Interviewer: The target is UPF0102 protein E7335_08260 from Clostridia, or possibly one domain of it: MNEHYRILTGENVAEEYLVSRGAKVLERNFRTRVGEIDLIVEMNGCIAFVEVKRRSTPRFGRPADAVTPAKRRKIILCAKQYIAMHHITSTRLRFDVVELTPGSINHIPGAFDATGMA

The starting design is a 70-residue minibinder: MPRFVSVEEAIRVADEYYRAYRSGRMSLEEALRELGERLGVEAWRFGDEMVVYFWDPEGKPHLLIFPLNQ

The predicted pose of the binder on its target:
Amino acid sequence: MNEHYRILTGENVAEEYLVSRGAKVLERNFRTRVGEIDLIVEMNGCIAFVEVKRRSTPRFGRPADAVTPAKRRKIILCAKQYIAMHHITSTRLRFDVVELTPGSINHIPGAFDATGMA
Amino acid sequence: MPRFVSVEEAIRVADEYYRAYRSGRMSLEEALRELGERLGVEAWRFGDEMVVYFWDPEGKPHLLIFPLNQ
Repeated sequence: MNEHYRILTGENVAEEYLVSRGAKVLERNFRTRVGEIDLIVEMNGCIAFVEVKRRSTPRFGRPADAVTPAKRRKIILCAKQYIAMHHITSTRLRFDVVELTPGSINHIPGAFDATGMA
Repeated sequence: MPRFVSVEEAIRVADEYYRAYRSGRMSLEEALRELGERLGVEAWRFGDEMVVYFWDPEGKPHLLIFPLNQ
């Protein structure tokens, strides 16, 4: 408690990374019957629904491609429930990914959108 | 090259360089560079914090954070 340092592990790494870059945490581990969202933050005038991906080995390709269409659909449905519950009508919304790998933290703002979801 | 580091070693080594910086023996840039090289990890400044990002031998990511202001 009285250490001059603090340590964060796992998904909390992504949260602190975003907070250190100006994000305000609105909700952690938001769950509904249809899915869950790892982190919901306000950042740069937007509400961002954040998926945290952890990979122990580097991979090629874009981090956003690691979120399957099925997972995207669940996140979007879950976000709609959050929006309705909090009466959010005028704030810009986006879906982000934060990828944690050995040697890097990679924040991808707007990694996917709700386009095509009816 | 990223290296897996025990939490105990990360804390001990990072604290050594943090104190070197706080005492004026080393600039922040020197401390971050030498710390990162010694542990094989990433270390940088975010705002008012010195930050060390590492993965332990069990494959868990960690963020070790030291304050740079009062």

Where do they meet?

Designer: The binder's third strand pairs with the target's backbone at Arg6, Leu8 and Gly10, while its second strand covers target residues 100 to 105. A target helix adds Val13, Glu16 and Ser20. All structures and outcomes here are computed, not measured. Each variant is compared with the template, the best design so far.

Interviewer: What happens with tryptophan 55 to phenylalanine?

Designer: Computed binding stays about level, so the template stands. The smaller ring still touches the target's Leu100, Thr101 and Pro102. Tryptophan's hydrogen bond to the Thr101 backbone disappears and seems dispensable.

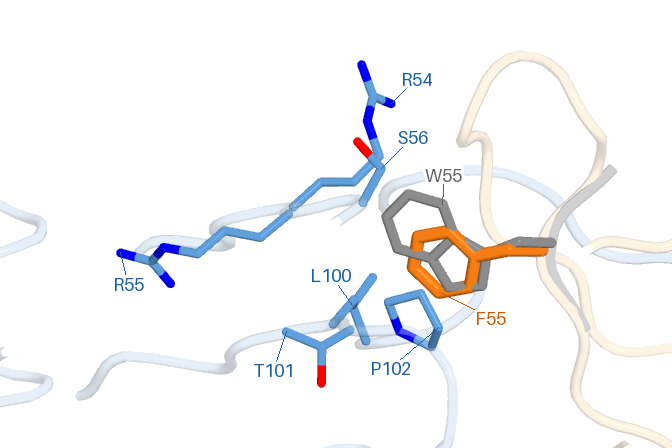
Tryptophan 55 to phenylalanine near Leu100, Thr101 and Pro102, with the old side chain gray, the new orange and target residues blue. In every panel, a dashed line is a polar contact in that particular model; the description keeps to bonds found in a majority of the models.

Interviewer: How about phenylalanine 4 to alanine, glutamate 42 to histidine, proline 61 to leucine and leucine 63 to tyrosine?

Designer: That variant is far less likely to bind, by the model, and has no reliable placement. The binder's Pro61 and Leu63 normally pair with the target's Gly10 and Leu8. Larger side chains might disrupt that pairing, but no edit is isolated.

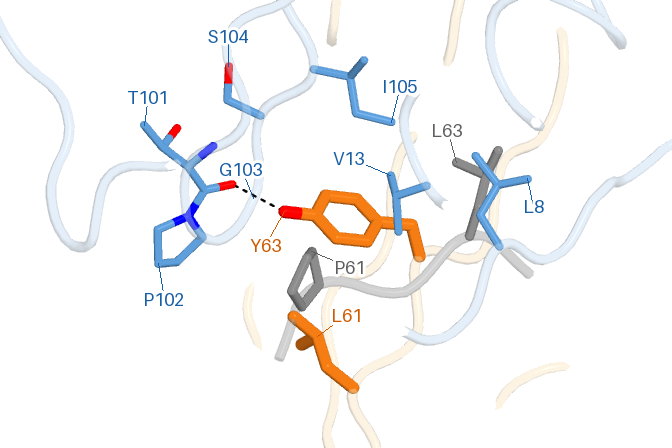
Leucine 63 to tyrosine and proline 61 to leucine, with target Leu8, Val13 and Ile105.

Interviewer: And phenylalanine 46 to isoleucine, tyrosine 53 to leucine, phenylalanine 54 to tryptophan and phenylalanine 66 to methionine?

Designer: Predicted affinity falls. The binder's Tyr53 lies between the target's Val13 and Ile105, hydrogen bonding to the backbone of Thr101 and Ser104. Leucine has no hydroxyl and keeps only Ile105. That is a plausible cause, though the other edits may contribute.

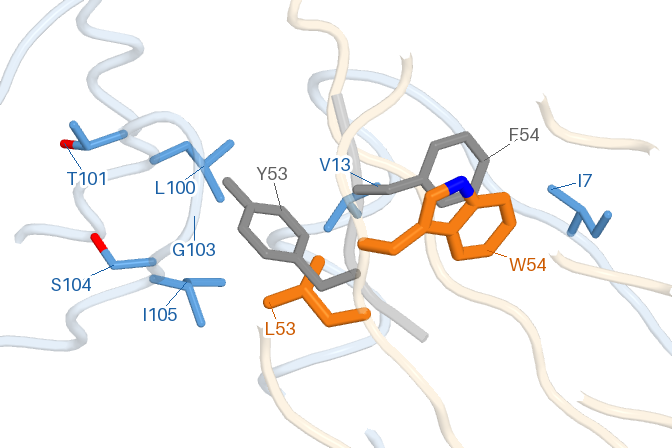
Tyrosine 53 to leucine and phenylalanine 54 to tryptophan, with target Ile7, Val13 and Ile105.

Interviewer: What of serine 6 to proline, alanine 10 to valine, tryptophan 55 to phenylalanine and lysine 60 to glutamate?

Designer: Computed binding goes up, and this becomes the template. Where Lys60 rested against the target's Thr9, Glu60 forms a salt bridge with the target's Arg54. Binder positions 6 and 10 make no lasting contact, and Phe55 alone was neutral. The charge pairing is therefore a likely explanation, though unproven.

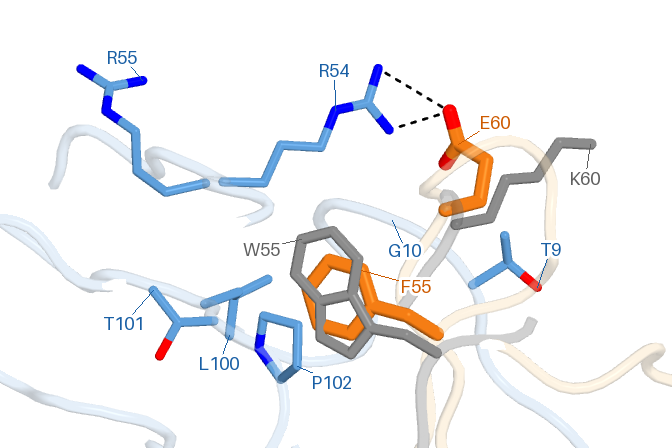
Tryptophan 55 to phenylalanine and lysine 60 to glutamate, with target Thr9, Arg54 and Leu100.

Interviewer: What does tyrosine 53 to methionine do?

Designer: It is expected to reduce affinity. Methionine touches only the target's Ile105 and loses the backbone hydrogen bonds, while the binder's Phe55 leaves Leu100 and Thr101. A flexible hydrophobic chain apparently cannot replace the ring and hydroxyl.

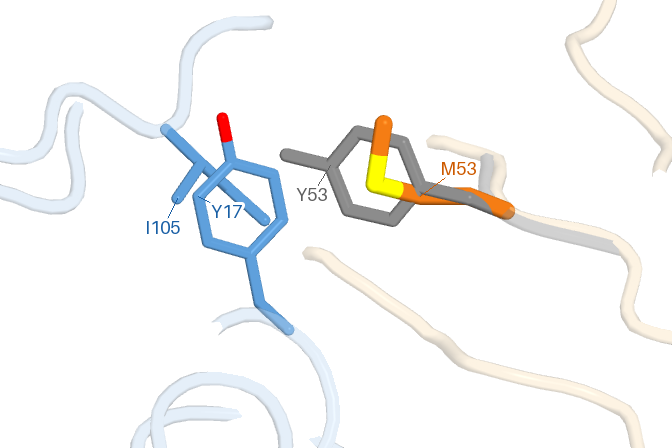
Tyrosine 53 to methionine near target Tyr17 and Ile105, with the old binder laid onto the new pose.

Interviewer: Take isoleucine 11 to lysine, phenylalanine 46 to tyrosine, glutamate 49 to glutamine and phenylalanine 55 to leucine.

Designer: Computed binding goes down. Neutral Gln49 gives up the salt bridge with the target's Arg6, and Leu55 no longer reaches Leu100. Those losses may outweigh the new hydrogen bond from Tyr46 to the target's Val19 backbone.

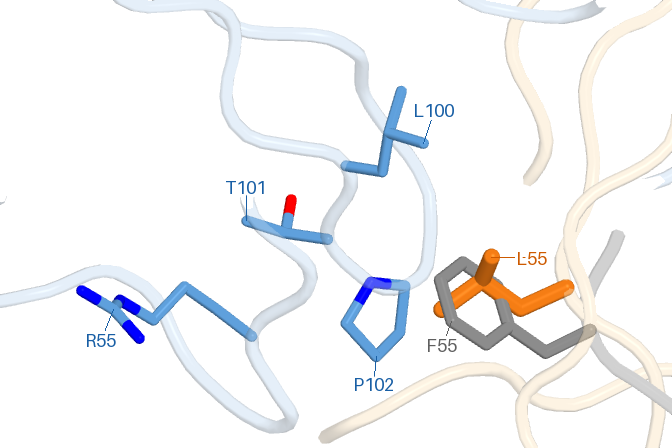
Phenylalanine 55 to leucine, with target Leu100, Thr101 and Pro102.

Interviewer: And isoleucine 11 to phenylalanine, tyrosine 18 to valine, glutamate 42 to threonine and proline 61 to leucine?

Designer: Predicted affinity falls sharply, and no dependable complex emerges. Again the binder loses Pro61, which nestles against the target's Gly10, Arg54 and Leu100. Its compact, rigid ring may matter, but other edits accompany it both times.

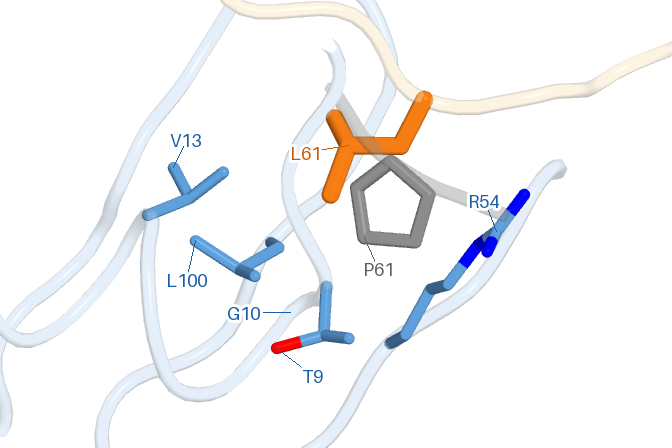
Proline 61 to leucine, with target Gly10, Arg54 and Leu100.

Interviewer: What about glutamate 60 to tryptophan?

Designer: The binder is much less likely to bind, by the model. Tryptophan spreads across the target's Arg54, Ser56 and residues 100 to 102, but the salt bridge goes and the binder shifts, with Tyr53 leaving the target's Val13. Added bulk seems a poor trade for complementary charge here.

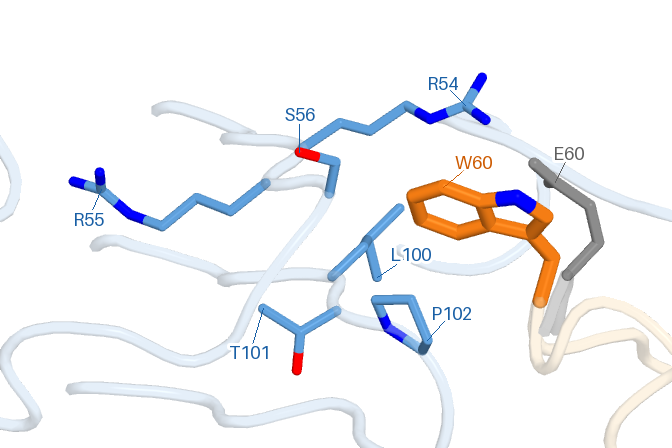
Glutamate 60 to tryptophan near target Arg54, Ser56 and Leu100, with the old binder laid onto the new pose.

Interviewer: Histidine 62 to tyrosine?

Designer: Predicted affinity barely moves, and the edit is not kept. Either ring lies against the target's Ile7 and Thr9. Histidine's hydrogen bond to Thr9 goes, but the binder's Glu60 and Pro61 pick up bonds to that residue, perhaps compensating.

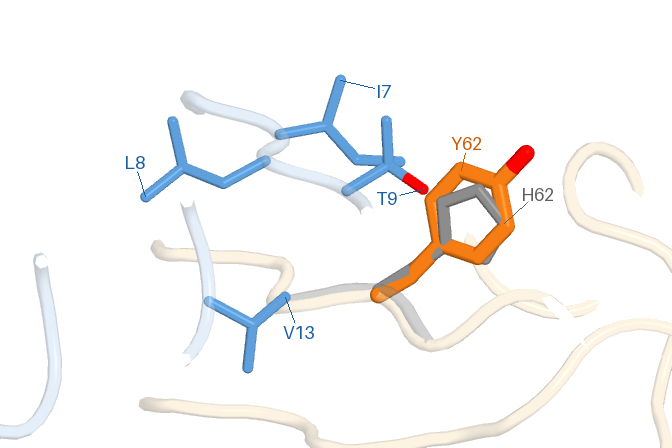
Histidine 62 to tyrosine, with target Ile7 and Thr9.

Interviewer: How does phenylalanine 54 to leucine fare?

Designer: Computed binding goes down. Phe54 only grazes the target's Ile7, so direct contact explains little. The binder's His62 loses its hydrogen bond to Thr9, and Leu64 leaves Tyr5, suggesting the ring supports the neighboring binder strand.

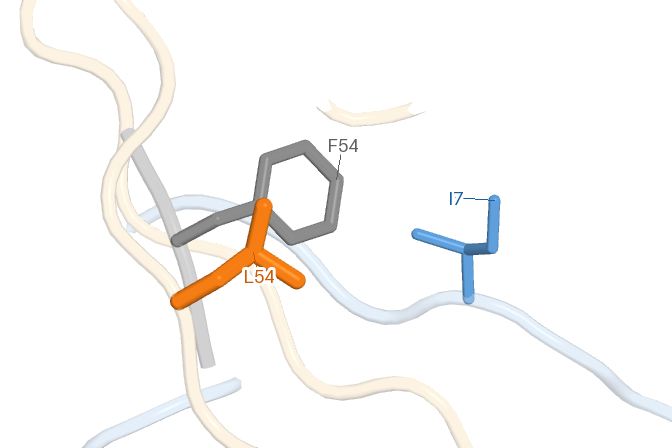
Phenylalanine 54 to leucine, with target Ile7.

Interviewer: Consider proline 2 to phenylalanine, glutamate 60 to leucine, proline 61 to tyrosine and histidine 62 to phenylalanine.

Designer: Together they are expected to reduce affinity greatly, and the placement becomes uncertain. They remove the side chains that bridge to the target's Arg54, fit beside Gly10 and hydrogen bond to Thr9. The blame cannot be divided.

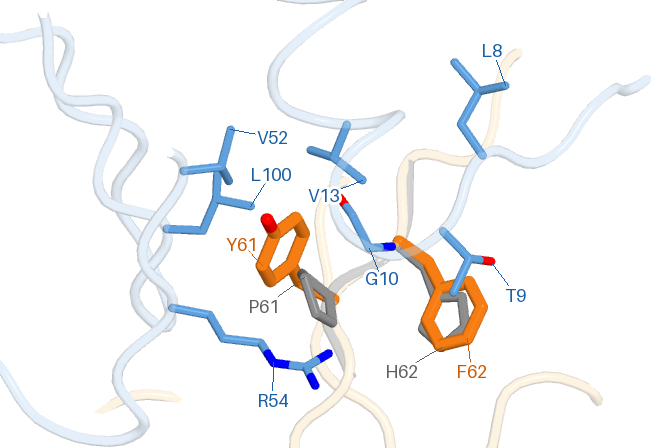
Proline 61 to tyrosine and histidine 62 to phenylalanine near target Thr9, Gly10 and Arg54, with the variant laid onto the earlier design's pose.

Interviewer: And valine 7 to alanine?

Designer: Computed binding is essentially unchanged, so valine stays. It merely brushes the target's Ile7, and losing so faint a contact appears to cost little.

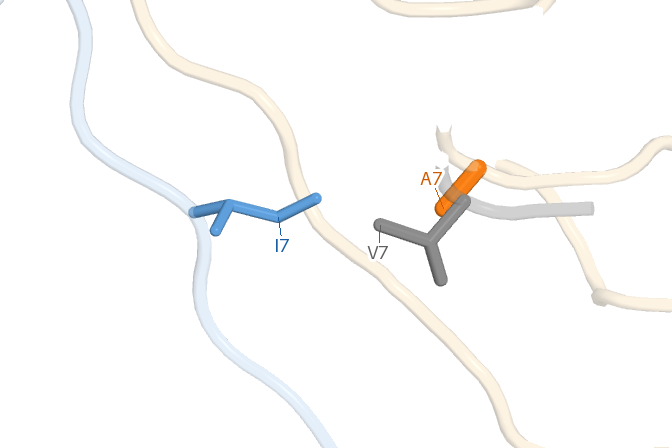
Valine 7 to alanine, with target Ile7.

Interviewer: What about glutamate 49 to aspartate, tyrosine 53 to valine, leucine 63 to tryptophan and isoleucine 65 to tyrosine?

Designer: Predicted affinity drops steeply, with no trustworthy complex. Valine lacks Tyr53's ring and hydroxyl, and aspartate has less reach toward the target's Arg6. Large aromatics may also crowd the target's Val13 and Glu16, where Leu63 and Ile65 sat. Any of these could contribute.

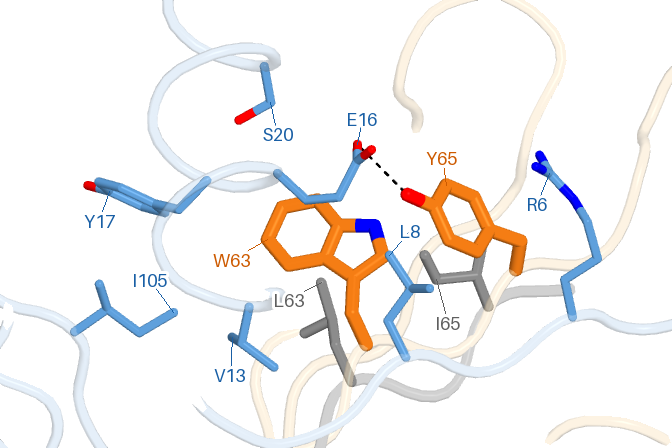
Leucine 63 to tryptophan and isoleucine 65 to tyrosine, with target Arg6, Val13 and Glu16.

Interviewer: Glutamate 42 to arginine?

Designer: This edit is expected to enhance affinity, and it joins the template. Both side chains touch the target's Gly103 from the binder's first strand, so the contacts do not explain the gain.

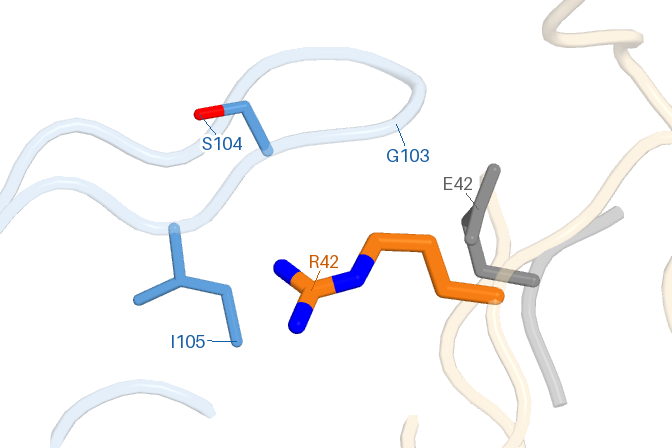
Glutamate 42 to arginine, with target Gly103, Ser104 and Ile105.

Interviewer: What comes of valine 7 to isoleucine, aspartate 15 to glutamine, tyrosine 53 to tryptophan and glycine 59 to leucine?

Designer: Computed binding goes down a long way. Trp53 keeps the hydrogen bond to the target's Thr101 but loses that to Ser104. It also reaches Leu100, which the binder's Phe55 and Pro61 leave. The larger ring may displace them, although replacing Gly59 could also strain the backbone.

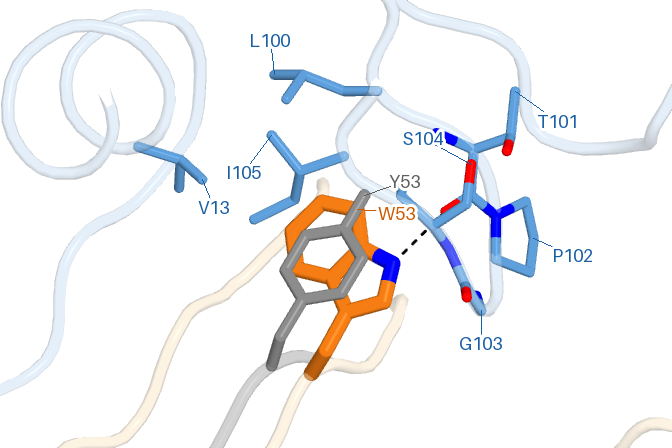
Tyrosine 53 to tryptophan, with target Leu100, Thr101 and Ser104.

Interviewer: And proline 2 to phenylalanine on its own?

Designer: Predicted affinity rises, giving a new template. Both residues lie against the target's Pro102 and Gly103 from the binder's opening loop. An aromatic face may cover that turn better, though the partners are unchanged. An edit from an unfavorable group can thus be useful alone.

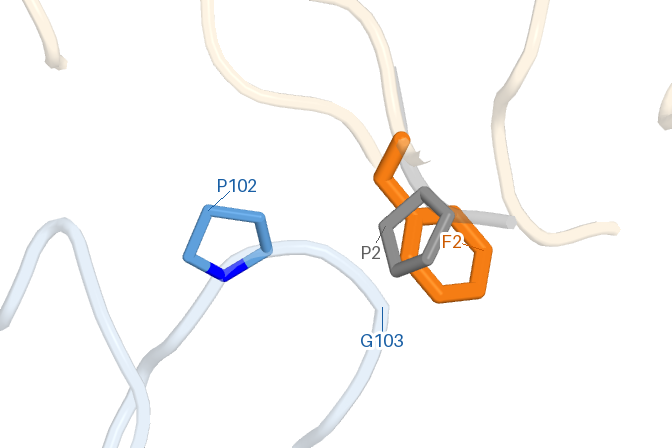
Proline 2 to phenylalanine, with target Pro102 and Gly103.

Interviewer: Tyrosine 53 to arginine?

Designer: By the model, that variant is far less likely to bind. Arginine retains only the target's Ile105, losing Val13 and the backbone hydrogen bonds. As with methionine, length seems no substitute for tyrosine's shape, and a charge probably suits this partly hydrophobic spot poorly.

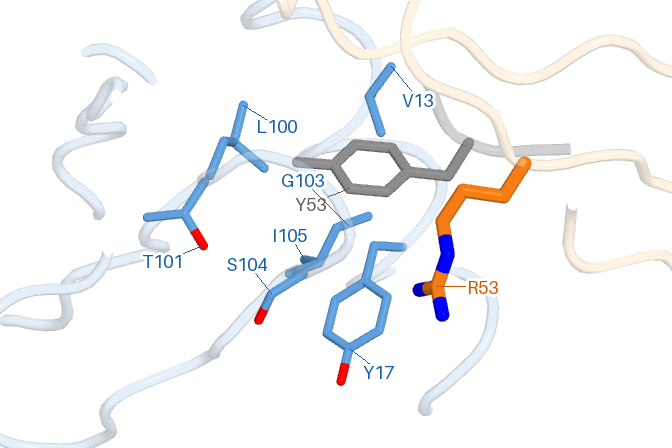
Tyrosine 53 to arginine, with target Val13, Thr101 and Ile105.

Interviewer: Tyrosine 18 to tryptophan?

Designer: Computed binding holds steady, and the template stays. Tryptophan, on the binder's first helix, meets the target's His4 more fully, but this peripheral contact seems to add little.

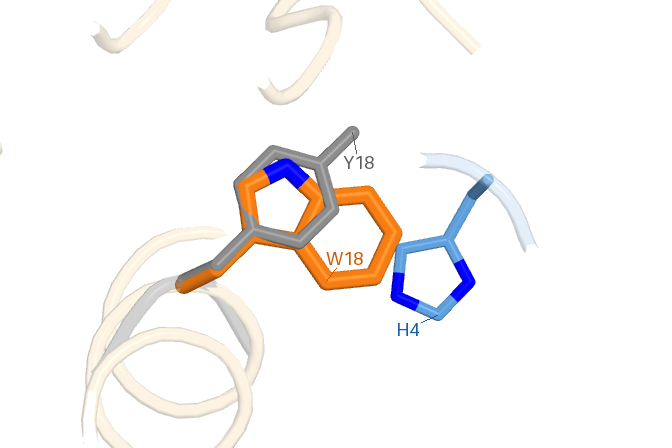
Tyrosine 18 to tryptophan, with target His4.

Interviewer: Which design comes out best?

Designer: The one carrying Phe2, Pro6, Val10, Arg42, Phe55 and Glu60. It has a confidently predicted interface and is far more likely to bind than the start, by the model: MFRFVPVEEVIRVADEYYRAYRSGRMSLEEALRELGERLGVRAWRFGDEMVVYFFDPEGEPHLLIFPLNQ

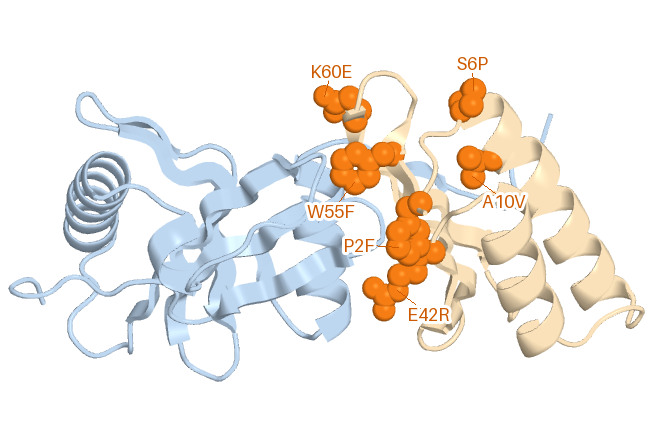
The whole final complex, with the target pale blue, the binder pale orange and side chains that differ from the start as orange spheres.

Interviewer: So what does this target want?

Designer: The predictions favor a binder strand paired with the target's residues 6 to 10, and tyrosine at binder position 53, bonding to the Thr101 and Ser104 backbone. They favor phenylalanine at 2 and either phenylalanine or tryptophan at 55, around the target's Pro102, plus Phe54 and Arg42. Glu60 suits the target's Arg54. Glu49, opposite Arg6, and the compact Pro61, Leu63 and Ile65 look worth keeping, though they change only in groups. Binder positions 7, 18 and 62 tolerate the swaps tried. Avoid replacing Tyr53 or putting tryptophan at 60, and be wary of extra bulk at 61, 63 and 65.